Side-chain swaps in a nanobody against a Leptotrichia C40 family peptidase

Target, a C40 family peptidase from Leptotrichia: MTSSGAASTAVRDQIISFAQTKLGSPYVWGATGPNTFDCSGFVGYVFKKAANVSLPRVSSSQATFKPRISSMNMTKGDLVFFETTGKGRISHVGIYMGNRQFIHASSGSRRVTVSSLDSNFYNKTFRWAINPFSS

Starting nanobody, numbered sequentially along its chain: QVQLVESGGGLVQAGGSLRLSCAASGFTGSIEAWAWYRQAPGKEREWVAAIVPSSGLIRYADSVKGRFTISRDNAKNTVYLQMNSLKPEDTAVYYCNVLILYSNGNYETYWGQGTQVTVSA

Computed backbone of the complex, before any changes:
């Protein structure tokens, strides 16, 4: 784990590469790995396994444990957050891969997959990002 | 030292095909994931495709789905990207990426040097 709130490019690449080993894993509400996941459980598992970083368990807590950043300032390995239920609170999270792509455990797709921030659904539901390594 | 060597890039007219290869050597662990990325001038590097050796699972970015095919040869530690129906928008440097798991339980990721693909109108 890097000090000072910035992670090397290598650690961020490692997180993304490790996340890809879970592509296709089933979405199961409440699951935290190693073989099934909900959205925040997937992100927590990946960060713990690939970078030895512990994140809060639920997406709403993951969305507030560091300062918010806008989509204009995201870099690969940052967390991206969405409000997908219409109830006004963060309900979904993924790992940003760069170029407006993110990897996540999707209840809609019922599995870990890669989606685009430019799709209608995710463009409308996106709220903010977090650099999980910031100080 | 781990080496990833991409090959197969070049200049091709729109509608044409190329096959990229990436050979990995110099490691003692197991390959856990292969991916192809590409980077066009002035743009961020974007994910294109991935293959997970243990499950055989394959995924593609929407922009290449139906035109590109990722495959692998375990005996040669090589991943391929067959690119058909190429468009000028596919012009980029293509990079392979590999995640390796070592016996001590550590993961490491590695990048190749890249191979240029240029698609003329």
């Amino acid at each position: 784990m890097t000090s000072s709130g910035a992670a090397s490019t290598a650690v961020r690449d490692q997180i993304i590469s490790f996340a890809q080993t879970k592509l296709g894993s089933p979405y199961v509400w409440g699951a935290t790995g190693p073989n099934t996941f909900d959205c925040s459980g997937f992100v927590g598992y990946v960060f713990k396994k690939a970078a030895n970083v512990s994140l809060p368990r639920v997406s709403s807590s993951q969305a507030t444990f560091k300062p918010r950043i806008s989509s204009m300032n995201m870099t690969k390995g940052d967390l991206v957050f969405f409000e997908t239920t219409g109830k006004g609170r963060i309900s979904h999270v993924g790992i940003y891969m760069g170029n407006r792509q993110f990897i996540h455990a999707s209840s809609g797709s019922r599995r870990v997959t890669v989606s685009s921030l430019d799709s209608n659904f995710y463009n409308k539901t996106f709220r903010w990002a977090i650099n999980p390594f910031s100080s | 030292q781990v080496q990833l060597v991409e090959s197969g890039g070049g200049l091709v007219q729109a509608g044409g095909s190329l096959r990229l290869s990436c050979a990995a050597s110099g490691f003692t662990g197991s390959i856990e994931a292969w991916a192809w990325y590409r980077q066009a001038p002035g743009k961020e590097r974007e994910w294109v495709a991935a293959i997970v050796p243990s499950s055989g699972l394959i995924r593609y970015a929407d922009s290449v789905k139906g035109r590109f095919t990722i495959s692998r040869d375990n005996a040669k530690n090589t991943v391929y990207l067959q690119m058909n129906s190429l468009k000028p928008e596919d012009t980029a440097v293509y990079y392979c990426n590999v995640l390796i798991l070592y016996s001590n339980g550590n993961y490491e990721t590695y990048w190749g040097q890249g191979t240029q693909v240029t698609v003329s109108a």

All structures and changes in binding described here are computed predictions, not measurements.

1. With L101R, the predicted association of the binder with the target seems to hold. Neither leucine nor arginine at this CDR3 position keeps up a contact with the target, which may be why the added charge matters so little. The starting design remains the parent, the best design so far and the one on which the next swap is made.

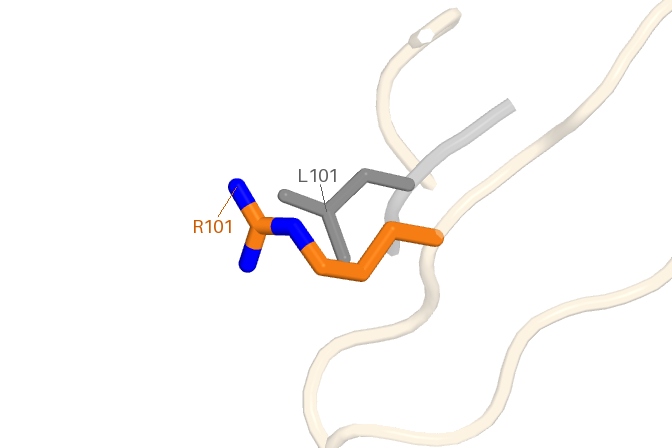
Close-up of L101R, with the old side chain gray and the new one orange; target residues, blue in other close-ups, are too distant to be drawn. In every panel, a dashed line is a polar contact in that particular model; some don't hold up in repeat predictions, and the text doesn't count them.

2. Per the model, L99M with Y107I probably lowers affinity sharply. In the parent's CDR3, Leu99 rests against the target's helical Ser17 and Phe18, and Tyr107 against its Gln14 and Phe18. The variant cannot be placed reliably on the target. A poorer fit around Phe18 is plausible, but either swap could be responsible, and both are dropped.

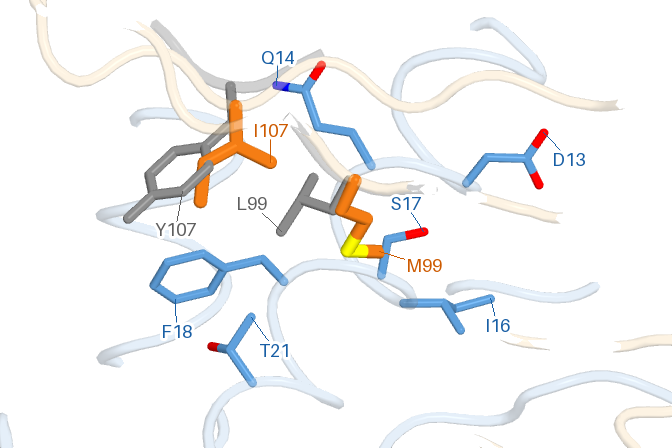
L99M and Y107I, laid onto the parent's pose, near target residues including Gln14, Ser17 and Phe18.

3. By the model's reckoning, the V52I plus T109N variant is a stronger binder than the parent. In CDR2, Val52 touches target Thr21, while the larger isoleucine reaches Gln20 too. In CDR3, Thr109 lies against target Asp13 and Gln14; asparagine keeps the Asp13 contact and uses its amide to hydrogen-bond with target Ser17. The binder's framework Glu44 also gains a hydrogen bond to target Tyr96. The credit cannot be divided between the swaps, and both go forward in the new parent.

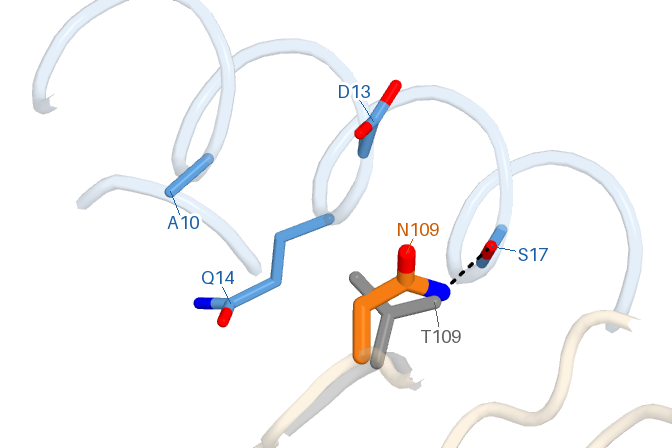
T109N with target Ala10, Asp13, Gln14 and Ser17.

4. With E108R, the modelled association seems about unchanged. This CDR3 residue only grazes target Gln14, as either glutamate or arginine, so even a reversal of charge appears to have little to act on. The parent keeps Glu108.

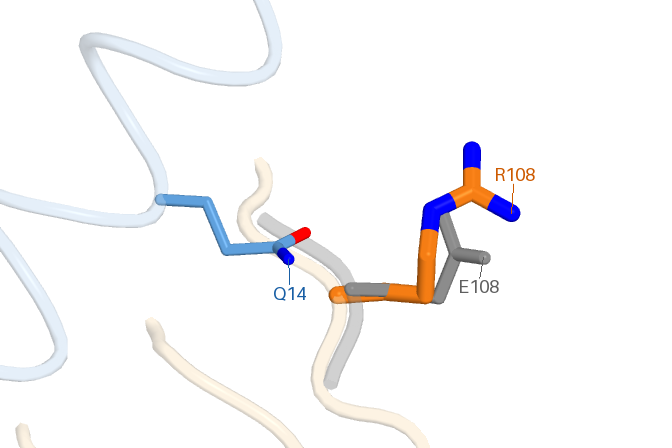
E108R beside target Gln14.

5. Per the model, N109H probably lowers affinity a great deal. The binder's Asn109 sits against target Asp13 and hydrogen-bonds to Ser17, whereas the histidine variant has no dependable bound arrangement. Histidine can form hydrogen bonds too, but its ring may be too bulky this close to the helix. Asn109 stays.

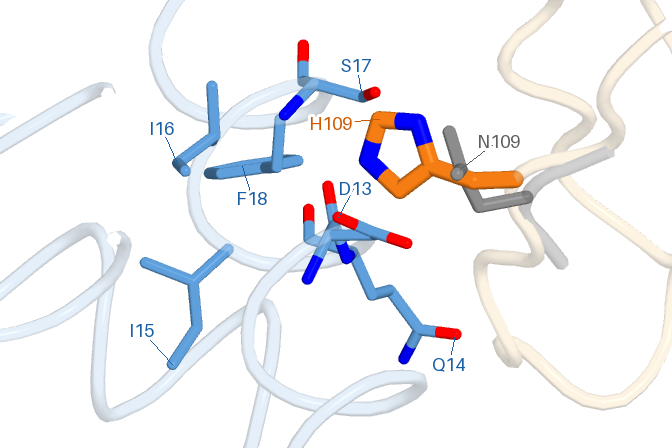
N109H, laid onto the parent's pose, with target residues Asp13 through Phe18.

6. By the model's reckoning, the Y107A variant is a far weaker binder than the parent. Alanine removes the CDR3 ring that covers target Gln14 and Phe18, and the binder's placement becomes uncertain. Because this swap comes alone, it suggests that the tyrosine's broad packing surface is an important support. Tyr107 is retained.

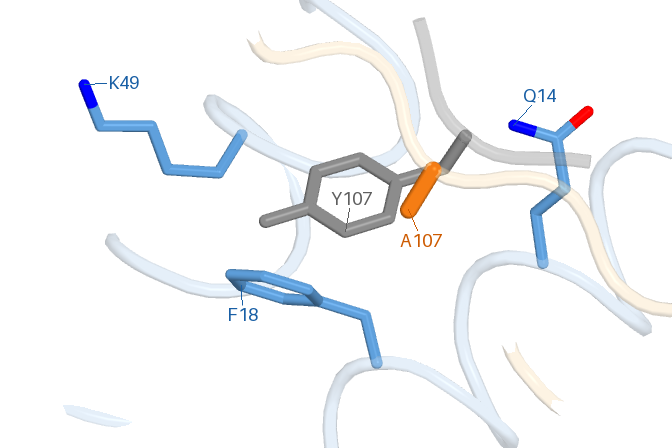
Y107A with target Gln14, Phe18 and Lys49.

7. With N109F, the predicted association seems to deteriorate severely. Phenylalanine has no polar group to replace asparagine's hydrogen bond to target Ser17, and it needs more room beside target Asp13. No convincing complex emerges. Taken with the histidine result, this suggests that rings fit poorly here, whether polar or not. The swap is discarded.

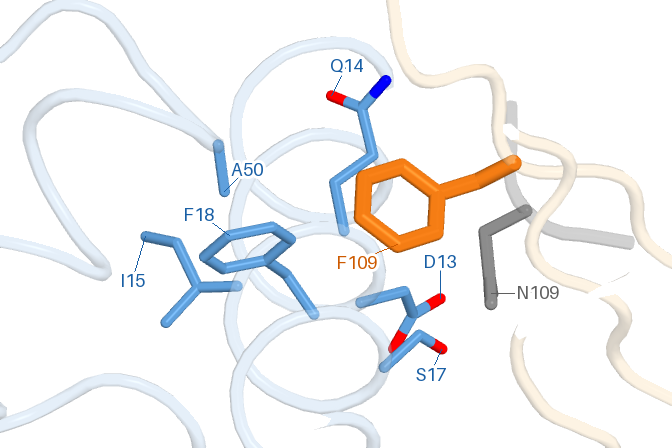
N109F among target residues including Asp13, Gln14, Ser17 and Phe18.

8. Per the model, S55K probably boosts affinity greatly. Ser55 in CDR2 has no lasting contact with the target. Lysine hydrogen-bonds to the backbone of target Thr21 and Leu23, and to Ser25, where the helix gives way to a loop. The end of a helix often exposes backbone carbonyls, and a long side chain with a positive tip may reach oxygens that serine cannot. Meanwhile, the binder's framework Trp47 gains a hydrogen bond to target Gln20 and stops packing against Gln101. This variant becomes the parent.

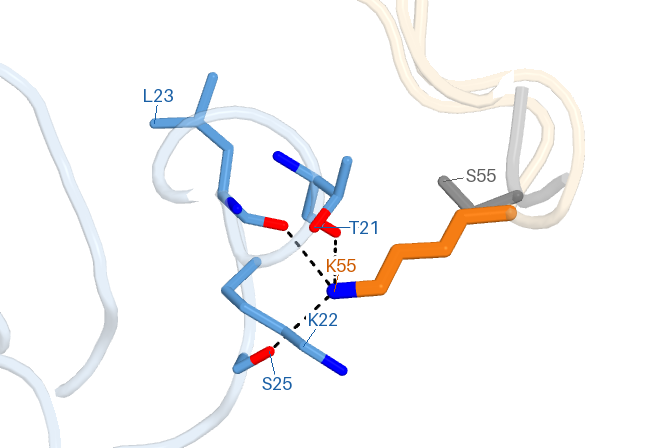
S55K with target Thr21, Lys22, Leu23 and Ser25.

9. By the model's reckoning, the L99W variant binds much more weakly than the parent. Where leucine meets target Ser17 and Phe18, tryptophan meets Phe18 and Ala50, and the binder shifts. In its framework, Tyr37 loses its hydrogen bond to target Gln20, and Glu44 loses both its hydrogen bond to target Tyr96 and its contact with Gly98. The large indole seems to find room only at the expense of other parts of the interface. Leu99 stays.

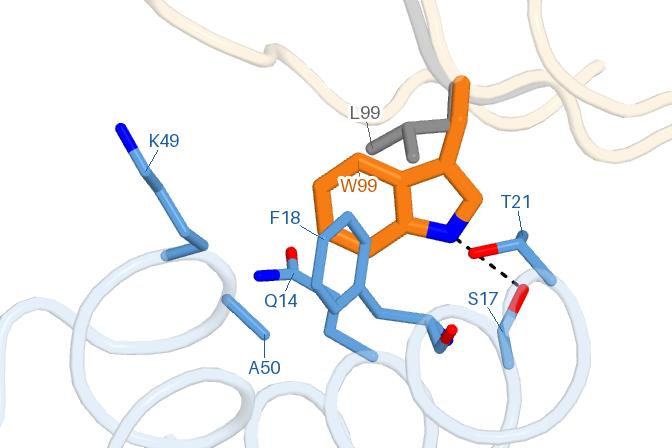
L99W, with the parent laid onto the new pose, near target residues including Ser17, Phe18 and Ala50.

10. With I52Q, the computed association seems to fall off steeply. The binder's Ile52 nestles against target Gln20 and Thr21, but with glutamine the model settles on no clear binding position. A flexible, polar side chain is probably a poor substitute for compact hydrocarbon here. The parent is unchanged.

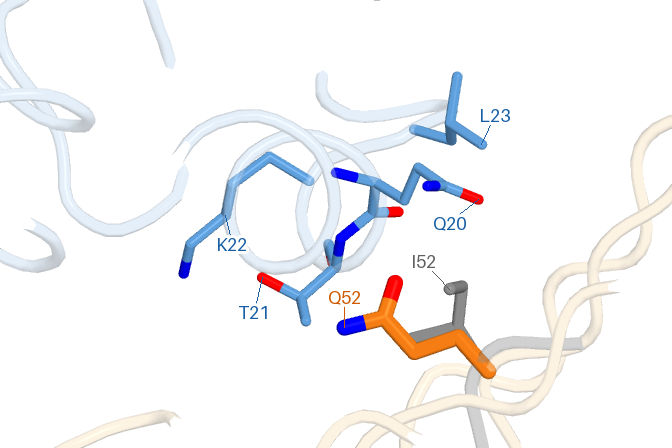
I52Q, laid onto the parent's pose, with target Gln20, Thr21, Lys22 and Leu23.

11. Per the model, L99S probably lowers affinity by a wide margin. Serine is small and polar, lacking the nonpolar surface that leucine presents to target Ser17 and Phe18, and the complex is no longer well defined. Since tryptophan also fares badly, the site appears to prefer a hydrophobic side chain of moderate size. Leucine is kept.

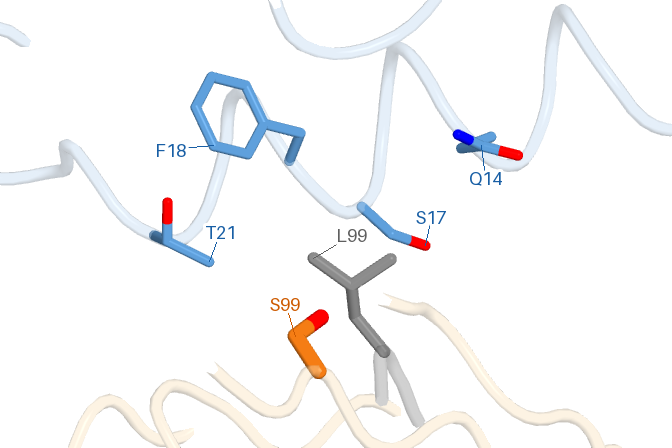
L99S with target Gln14, Ser17, Phe18 and Thr21.

12. By the model's reckoning, the L99Y plus N109Y variant is a far weaker binder than the parent. In the current parent, Leu99 still meets target Ser17 and Phe18, while Asn109 lies against target Asp13 and Gln14 and hydrogen-bonds to the backbone of Ala10. The variant yields no trustworthy placement. Crowding would agree with the earlier ring swaps at both positions, though this step cannot separate their effects. Neither tyrosine is kept.

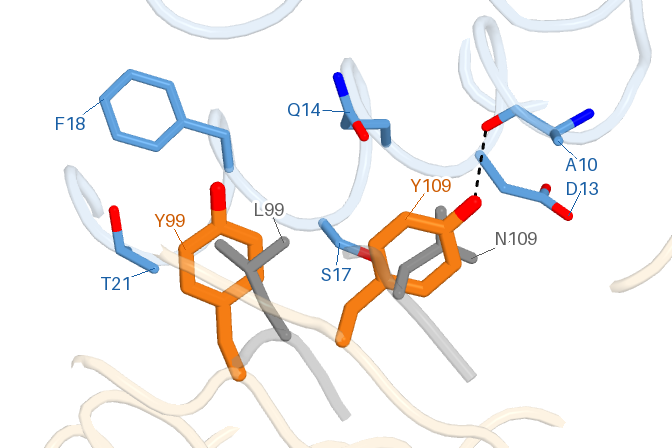
N109Y and L99Y with target residues including Ala10, Asp13, Ser17 and Phe18.

13. With A33V, the predicted association seems to improve. Ala33 in CDR1 only brushes target Ser17 and Thr21, whereas valine packs against Gln20 and Thr21, so its extra methyl groups plausibly fill a gap over the helix. Elsewhere in the binder, Glu44 gains packing with target Tyr96, and Ile52 gives up its contact with target Gln20. Val33 joins the parent.

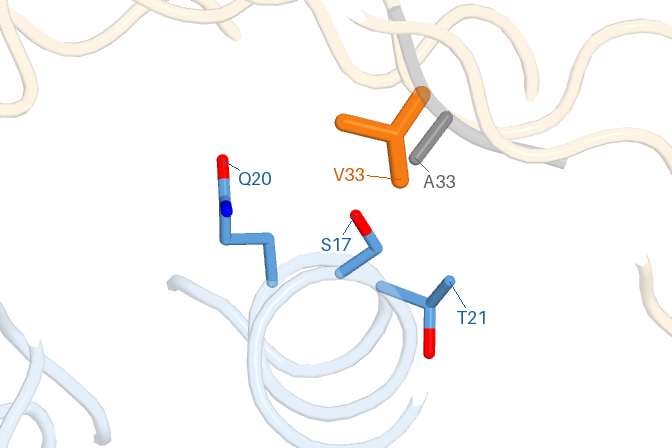
A33V with target Ser17, Gln20 and Thr21.

14. Per the model, R59D with L99V probably lowers affinity drastically. Arg59 in CDR2 leans on target Leu23 but sits near the like charge of target Arg111. Aspartate could relieve that repulsion, yet might lose the packing, and valine at binder position 99 may fall short of target Ser17 and Phe18. With no reliable structure for the variant and neither swap tested alone, the cause stays open. Both are dropped.

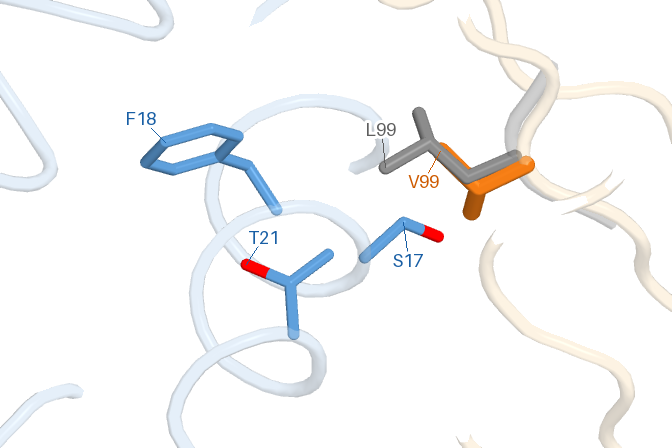
L99V, laid onto the parent's pose, with target Ser17, Phe18 and Thr21.

15. By the model's reckoning, the I52V variant is about as good a binder as the parent. The binder's Ile52 now packs against target Thr21 and Leu23, while valine only skims Gln20 and Thr21. The contacts alone do not explain the tie, although the binder's Val33 may compensate. Because the surroundings have changed, this reversal does not settle which swap mattered in step 3. The parent keeps isoleucine.

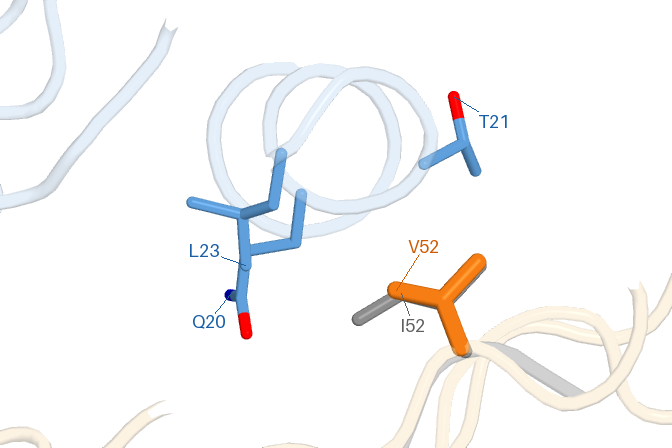
I52V with target Gln20, Thr21 and Leu23.

16. With I52R, the modelled association seems to deteriorate. Arginine preserves the packing against target Thr21 and Leu23 and adds hydrogen bonds to their backbone. However, the binder's Lys55 loses its bonds to that same backbone, and Glu44 loses its packing with target Tyr96. Arginine and lysine apparently compete for one site, so the new bonds displace existing ones. The swap is not kept.

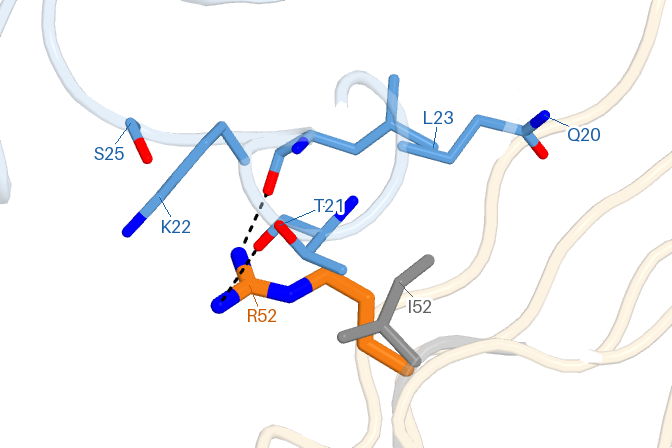
I52R with target Gln20, Thr21, Lys22, Leu23 and Ser25.

17. Per the model, I52Y probably lowers affinity severely. The variant has no well-defined position on the target. Tyrosine's rigid ring may not fit the space that isoleucine occupies beside target Thr21 and Leu23, in keeping with a preference for compact aliphatic side chains here. The parent stands.

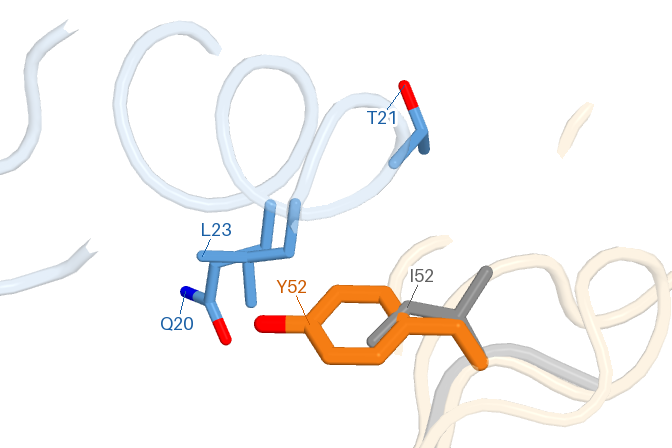
I52Y, laid onto the parent's pose, with target Gln20, Thr21 and Leu23.

The best design overall carries A33V, V52I, S55K and T109N. It is predicted to bind far better than the starting nanobody, and its interface is modelled with confidence.

Final sequence: QVQLVESGGGLVQAGGSLRLSCAASGFTGSIEVWAWYRQAPGKEREWVAAIIPSKGLIRYADSVKGRFTISRDNAKNTVYLQMNSLKPEDTAVYYCNVLILYSNGNYENYWGQGTQVTVSA

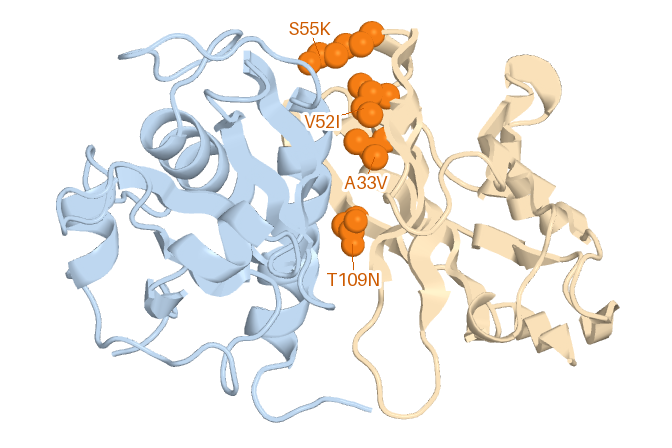
The whole final complex, with the target pale blue, the binder pale orange and the side chains that differ from the start as orange spheres.

The predictions favor a binder that fits closely along the target's helix from Asp13 to Lys22 and reaches the loop beyond it. In CDR3, they favor a medium-sized hydrophobic leucine at 99 and an aromatic tyrosine at 107, both against target Phe18, with a small polar residue such as asparagine at 109. Over target Thr21, they favor compact branched side chains: valine at binder position 33, and isoleucine or valine at 52. The largest predicted gain comes from lysine at 55, which offers hydrogen bonds to the target backbone at the end of the helix.

Other binder residues support the modelled interface but are never varied, so their preferences are untested. Tyr37 and Trp47 hydrogen-bond to target Gln20, Asn97 to target Ser17, and Trp111 to target Asp13. Trp47 also covers the target's strand residues Met97 and Val114, while the binder's Glu44 and Glu46 meet the target loop at Asn99.

Swaps to arginine at the peripheral binder positions 101 and 108 make little predicted difference. The predictions weigh against rings at 109, a much larger or a small polar residue at 99, removal of the ring at 107, and long polar or aromatic side chains at 52, including one that appears to compete with Lys55 for the same stretch of target backbone.